Substitutions in a nanobody against an XRE-family regulator

The target is a DNA-binding transcriptional regulator from Pilibacter termitis with an XRE-family helix-turn-helix domain. The sequence used here may cover just one domain of the protein.

Target sequence: MDEQLVRKLRVESGISQRKMAEKVFVSRTTYQKFERGEYDPPISFIKRVAEVLQVDYNLLVSSSVRKNDIEKVLTTPLSYHGEELNANEKLKISIFIRLLKGQVSEKDYFLNLLQEA

Starting binder, a nanobody of 121 residues: QVQLVESGGRLVQTGGSLRLSCAASGDISSIKVVGWFRQAPGKEREFVAAIEWSGGNTYYADSVAGRFTISRDNAKNTVALQMNSLKPEDTAIYYCAAAPGRTLYSRIRYWGQGTQVTVSS

Backbone model:
Amino acid sequence: MDEQLVRKLRVESGISQRKMAEKVFVSRTTYQKFERGEYDPPISFIKRVAEVLQVDYNLLVSSSVRKNDIEKVLTTPLSYHGEELNANEKLKISIFIRLLKGQVSEKDYFLNLLQEA
Amino acid sequence: QVQLVESGGRLVQTGGSLRLSCAASGDISSIKVVGWFRQAPGKEREFVAAIEWSGGNTYYADSVAGRFTISRDNAKNTVALQMNSLKPEDTAIYYCAAAPGRTLYSRIRYWGQGTQVTVSS
């Protein structure tokens, strides 16, 4: 459950926590606990939140894998404009993300990019 | 459209009990959740209790948990709020509210006109 995304989408929609709680039929305190990750609601509640925020509820119900664990996401089928990403393309994406996160130097990035399978 | 009509509000003594009823009519097949809110003079409207039509999940404000019980009768399209151990702080206009289940993203909510509950010392 991506509570930070819920808060971001609610704020962007101009809806206070008080008003959101009212719209989803819980107390303000319960809703505040939900946004803090201190409430584990049934899926039907999460669907009501998603309906008010006008998003697909699957966007909100990310597992710990949703936290953009890039290693796990890249083991699943992924496509771009209808074309499936292959293993080499996924590897290049992983290396670039590591560069952006400061986990590899520019020199090491260059060397890894030039490695052939 | 959904119409909601509350009934049962009256004057009761502290420690007493009262049962509110909310009758739904119109496009009632679309309702997914029904609940009660209340508004005391000079205060903002606050959540009291709710029940989901499917699965029967219930939600209560901390101030009423253990004292109030929400229930439904789908055959009669009614939702009831049993209020026990009433306190002067429970004095308010009680509103029934409902949310429709729509296939896509909906912010529509239906509200009744309210019923007055007064708890005297």

The site on the target includes the helical residues R18, E22, K23, S44, R48, E51 and V52, and the loop residues F25, V26, S27 and P42. Numbering runs sequentially along each chain and follows no antibody scheme. All structures and binding effects described here come from computation, not measurement. Each variant is made from the running best, which at first is the starting design.

1. R107V replaces a CDR3 arginine that lies against target V52 and Q54 and hydrogen-bonds to the V52 backbone. Is it predicted to weaken or strengthen the binder's grip? It weakens the predicted grip, so the starting design stays. Valine touches target E51 and V52, and binder K32 gains a salt bridge to E51. These contacts probably do not make up for the hydrogen bond, which a valine side chain cannot form.

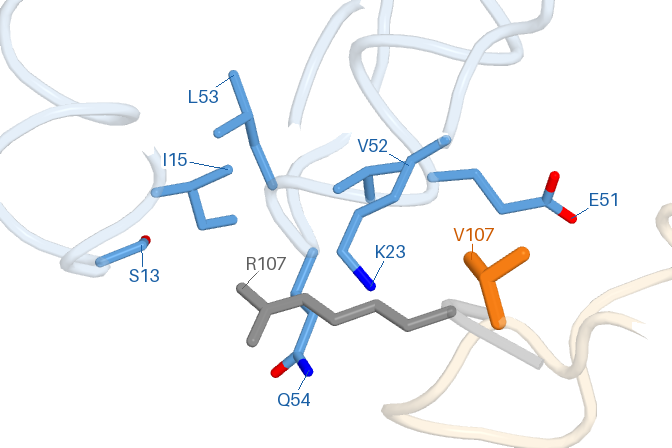
R107V near target V52 and Q54, with the old side chain gray, the new one orange and target residues blue. The close-ups each come from a single predicted structure, whose polar contacts are dashed; a bond that most other predictions lack is treated as absent in the text.

2. R109W changes a CDR3 arginine that rests on target K23 and F25 and hydrogen-bonds to the K23 backbone. Is this variant expected to bind worse? Yes, far worse, and it is dropped. No reliable bound structure emerges, so its contacts are unknown. A broad, rigid indole may fit poorly where the flexible arginine lies.

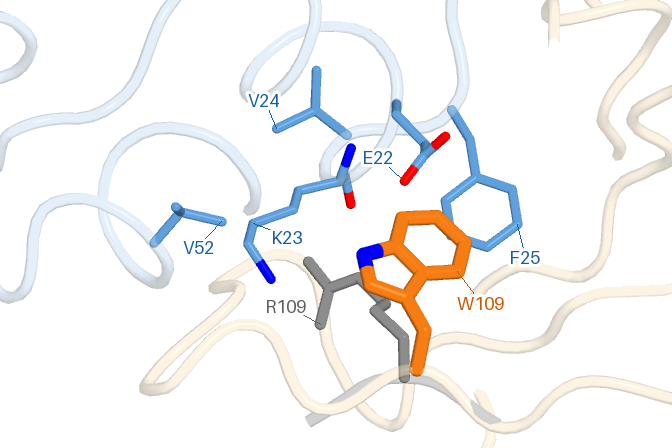
R109W overlaid on the earlier design's pose, near target K23 and F25.

3. Y59A removes a CDR2 aromatic ring that leans on target V26. Does the variant retain, exceed or fall short of the predicted binding of the running best? It falls far short, and tyrosine stays. The binder can no longer be placed with confidence, plausibly because a methyl group is too short to cover V26.

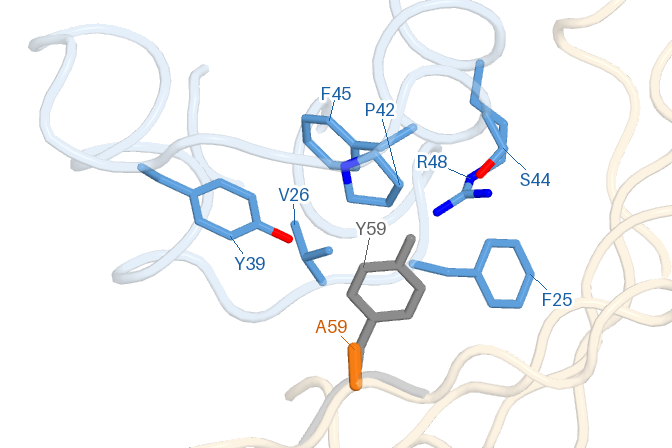
Y59A overlaid on the earlier design's pose, near target V26, P42 and R48.

4. R109Q puts a neutral amide in place of the CDR3 arginine beside target K23 and F25. Is it predicted to improve on the running best? No, it is a large step backward and is set aside. Its position on the target is uncertain. Glutamine can donate hydrogen bonds, so that ability alone seems insufficient here.

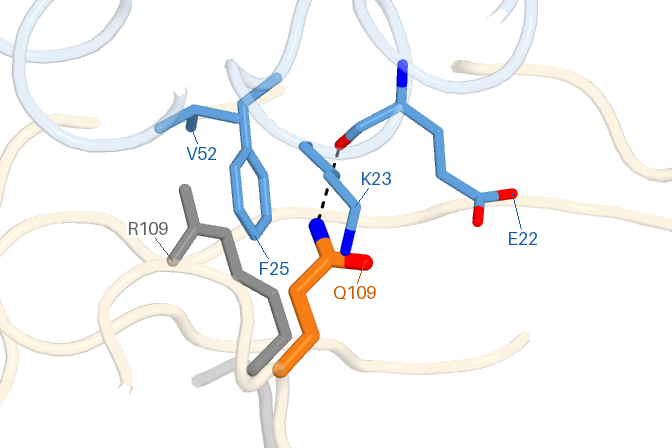
R109Q with target E22, K23, F25 and V52.

5. S106R lengthens a CDR3 serine that only grazes target E51 and V52. How does its predicted affinity compare with that of the running best? It falls far below, so serine is kept. Arginine could in principle pair with E51, but there is no dependable model of the complex to show this. The extra bulk may instead disturb the loop.

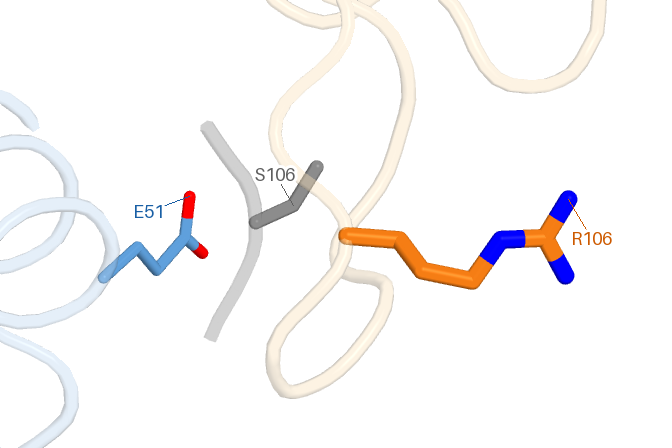
S106R overlaid on the earlier design's pose, near target E51.

6. A99V enlarges a CDR3 alanine that touches target F25. Does it weaken or strengthen the modelled grip? It weakens it greatly and is not kept. The variant settles into no clear binding arrangement. In the running best, binder V33, F37, F47, A50, A97 and R109 also surround F25, so there is probably little room for two more methyl groups.

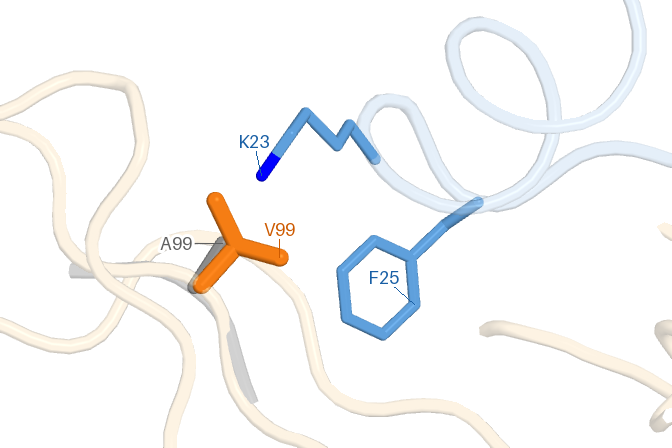
A99V overlaid on the earlier design's pose, near target K23 and F25.

7. E52W replaces a CDR2 glutamate that hydrogen-bonds to target S44 and forms a salt bridge with target R48. Is the variant predicted to bind worse? Yes, much worse, and glutamate stays. Where the tryptophan would sit is unresolved. Losing the charge pair is a likely cause, though the added bulk could also contribute.

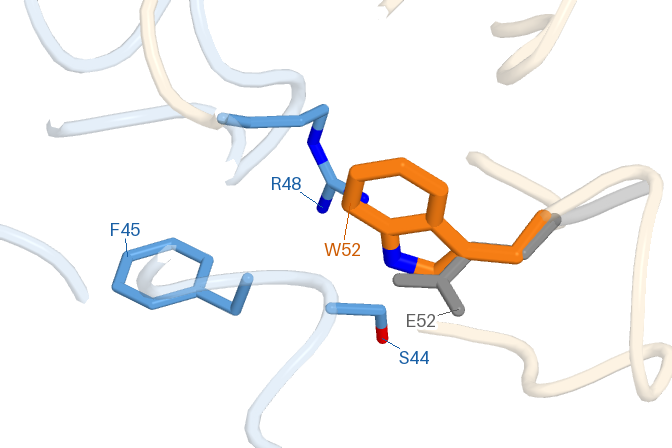
E52W overlaid on the earlier design's pose, near target S44, F45 and R48.

8. R109K keeps the positive charge of the CDR3 residue that meets target K23 and F25. Does it retain, exceed or fall short of the computed binding of the running best? It falls short by a wide margin and is discarded. No trustworthy placement is found. Charge alone appears not to be enough, perhaps because lysine lacks the flat guanidinium group that lets arginine pack and donate hydrogen bonds together.

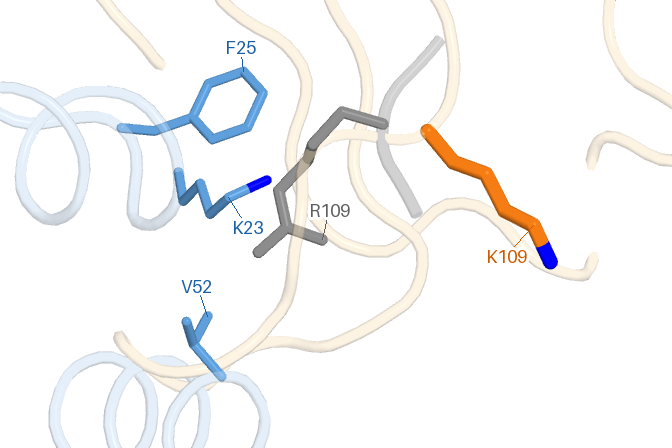
R109K overlaid on the earlier design's pose, near target K23, F25 and V52.

9. V33I adds one carbon to a CDR1 valine in contact with target F25 and R48. Is it predicted to be an improvement? Yes, and it becomes the running best. Isoleucine keeps both contacts, while binder Y59 gains packing against target P42 and R48. The slightly larger aliphatic side chain probably fills the space beside F25 more snugly.

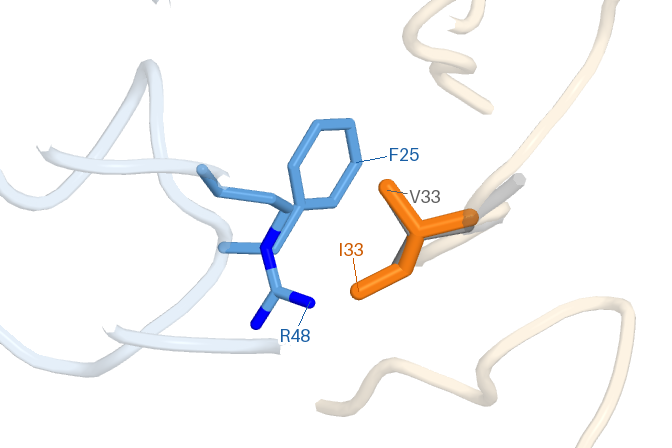
V33I with target F25 and R48.

10. R102S, made with I33 in place, shortens a CDR3 arginine that lies against target E51 and forms a salt bridge with it. How does its predicted affinity compare? It outperforms the running best, so both substitutions are carried forward. Serine makes no consistent target contact. The hydrogen bond from binder N57 to target S44 also disappears, as does the packing of binder Y59 on target R48. These losses do not explain the gain, but they suggest that a modelled salt bridge need not be a net benefit.

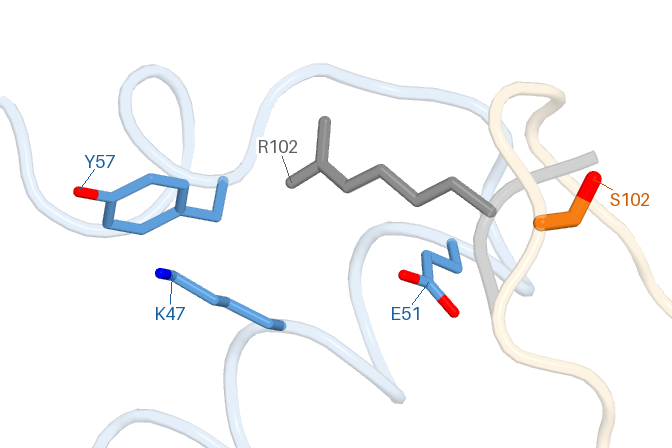
R102S with target K47, E51 and Y57.

11. R107H alters a CDR3 arginine that now hydrogen-bonds to target S13 and the V52 backbone, rests on V52, and bonds through its own backbone to target K23. Does histidine weaken or strengthen the predicted grip? It weakens it sharply, and arginine stays. The bound geometry becomes too uncertain to read. Histidine is probably too short to span the same partners.

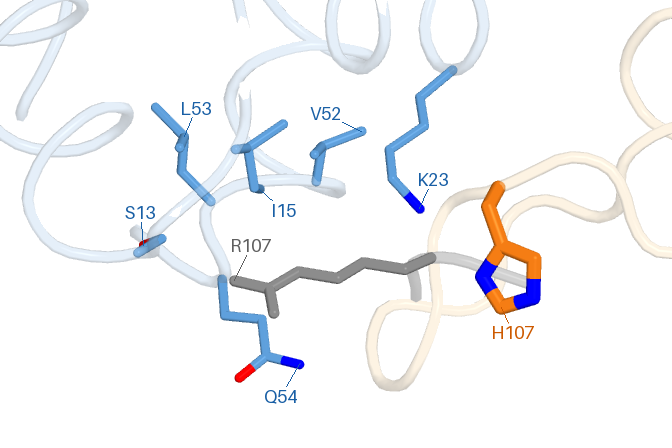
R107H with target S13, K23 and V52.

12. I33F puts an aromatic ring at the CDR1 position that touches target F25 and R48. Is this variant expected to bind worse? Yes, far worse, so isoleucine remains. No convincing complex is obtained. Taken with valine and isoleucine, the result suggests a space that accepts one extra carbon but not a whole ring.

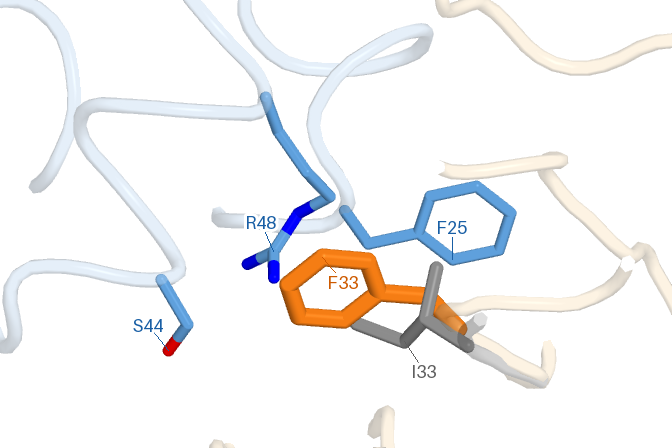
I33F overlaid on the earlier design's pose, near target F25, S44 and R48.

13. V34F enlarges a CDR1 valine that hardly reaches target F25. Does the variant retain, exceed or fall short of the predicted binding of the running best? It falls far short and is dropped. Phenylalanine finds no lasting target contact. Binder Y59 gains a hydrogen bond to target R48, and the backbone of binder S102 gains one to target E51, but binder R107 loses its bonds to target S13 and K23. The effect is probably indirect, with the ring shifting the nanobody's own loops.

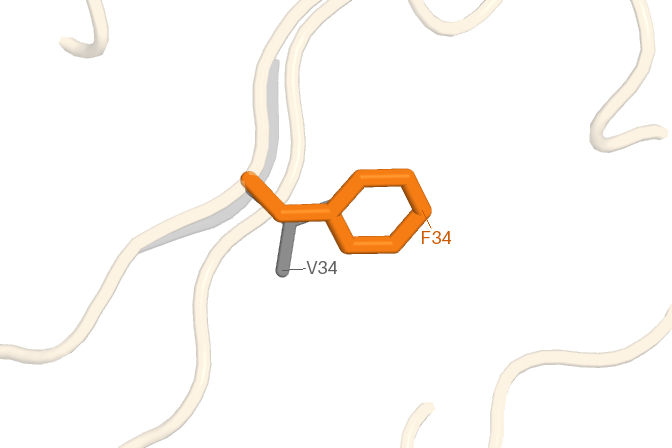
V34F, with the earlier binder overlaid on the new pose and no target residue near enough to draw.

14. R107P places proline at the CDR3 position that links target S13, K23 and V52. Is it predicted to improve on the running best? No, it is a large step backward and is not adopted. Proline touches only target E51, and binder R109 loses its packing on target K23, although the backbone of binder R45 gains a hydrogen bond to target R18. Proline cannot donate hydrogen bonds and restricts the backbone, and either property could account for the loss.

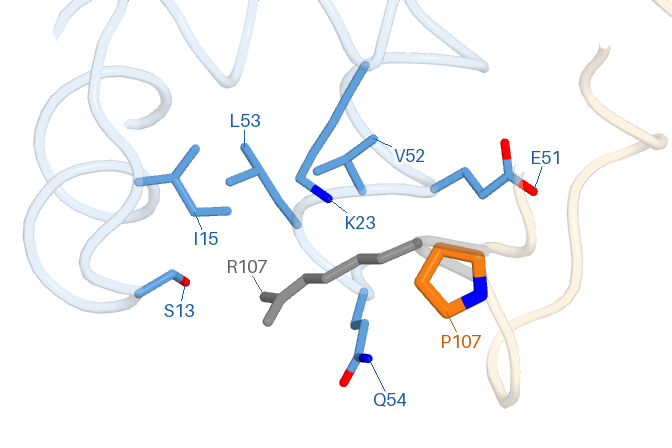
R107P with target S13, K23, E51 and V52.

15. A50P replaces a CDR2 alanine that sits against target F25. How does its computed affinity compare with that of the running best? It is far lower, so alanine is kept. The variant's contacts cannot be assigned reliably. Proline may distort the strand that supports this side of the F25 pocket.

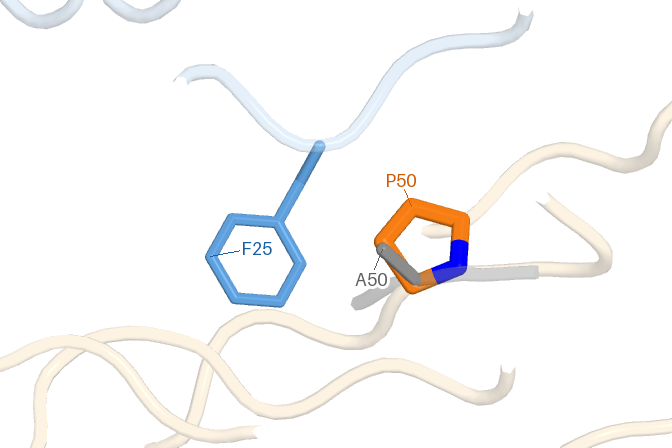
A50P with target F25.

16. R109Y exchanges the CDR3 arginine that lies on target K23 and F25 and bonds to the K23 backbone. Does tyrosine weaken or strengthen the predicted grip? It weakens it greatly, leaving the running best unchanged. Tyrosine reproduces all of those contacts. However, binder R107 loses its hydrogen bonds to target S13, K23 and V52, gaining only packing on E51. Arginine at 109 may therefore also help to hold the neighboring part of CDR3 in place.

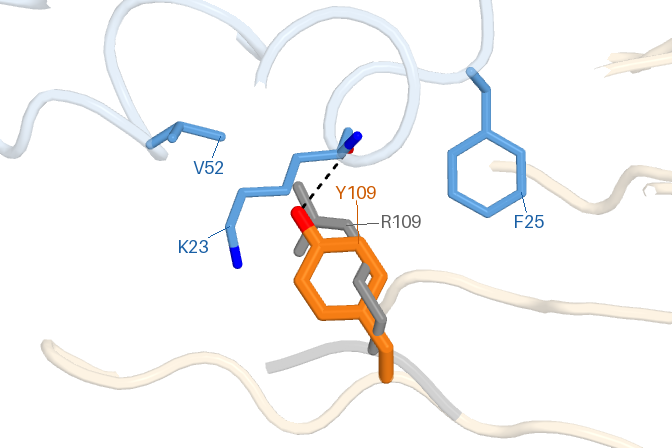
R109Y with target K23, F25 and V52.

The best design overall carries V33I and R102S. It is predicted to bind better than the starting design, and its interface is modelled with moderate confidence.

Final sequence: QVQLVESGGRLVQTGGSLRLSCAASGDISSIKIVGWFRQAPGKEREFVAAIEWSGGNTYYADSVAGRFTISRDNAKNTVALQMNSLKPEDTAIYYCAAAPGSTLYSRIRYWGQGTQVTVSS

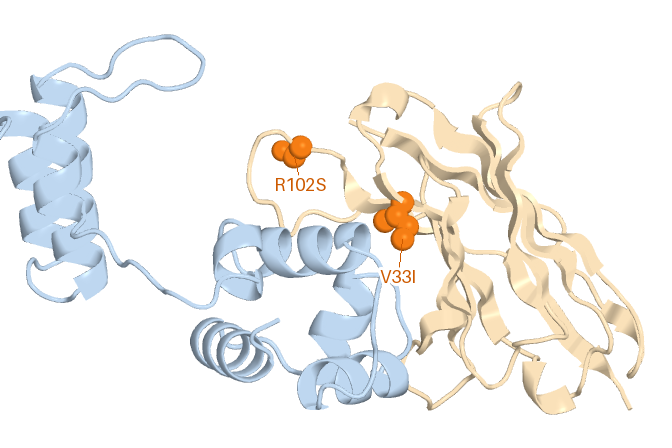
The whole final complex, with the target pale blue, the binder pale orange and the V33I and R102S side chains as orange spheres.

The predictions favor a binder that encloses target F25 in a close-fitting hydrophobic pocket. On the binder, this means alanines at 50, 97 and 99, aromatic F37 and F47, and a medium aliphatic side chain at 33, where isoleucine does best of those tried. Around the pocket, they favor tyrosine at 59 against target V26, glutamate at 52 facing target S44 and R48, and arginines at 107 and 109 reaching the backbones of target V52 and K23. Binder framework residues E44 and R45 pair with target R18 and E22, and binder W111 lies against E22. Those three positions, like 37, 47 and 97, are untested by substitution.

At binder position 102, a small serine is preferred to arginine despite the lost salt bridge. The predictions disfavor extra bulk at 34, 99 and 106, an aromatic ring at 33 or 52, proline at 50 or 107, and trimming Y59 to alanine. They also disfavor every tested replacement of R107 or R109, even one that keeps the charge or the local contacts.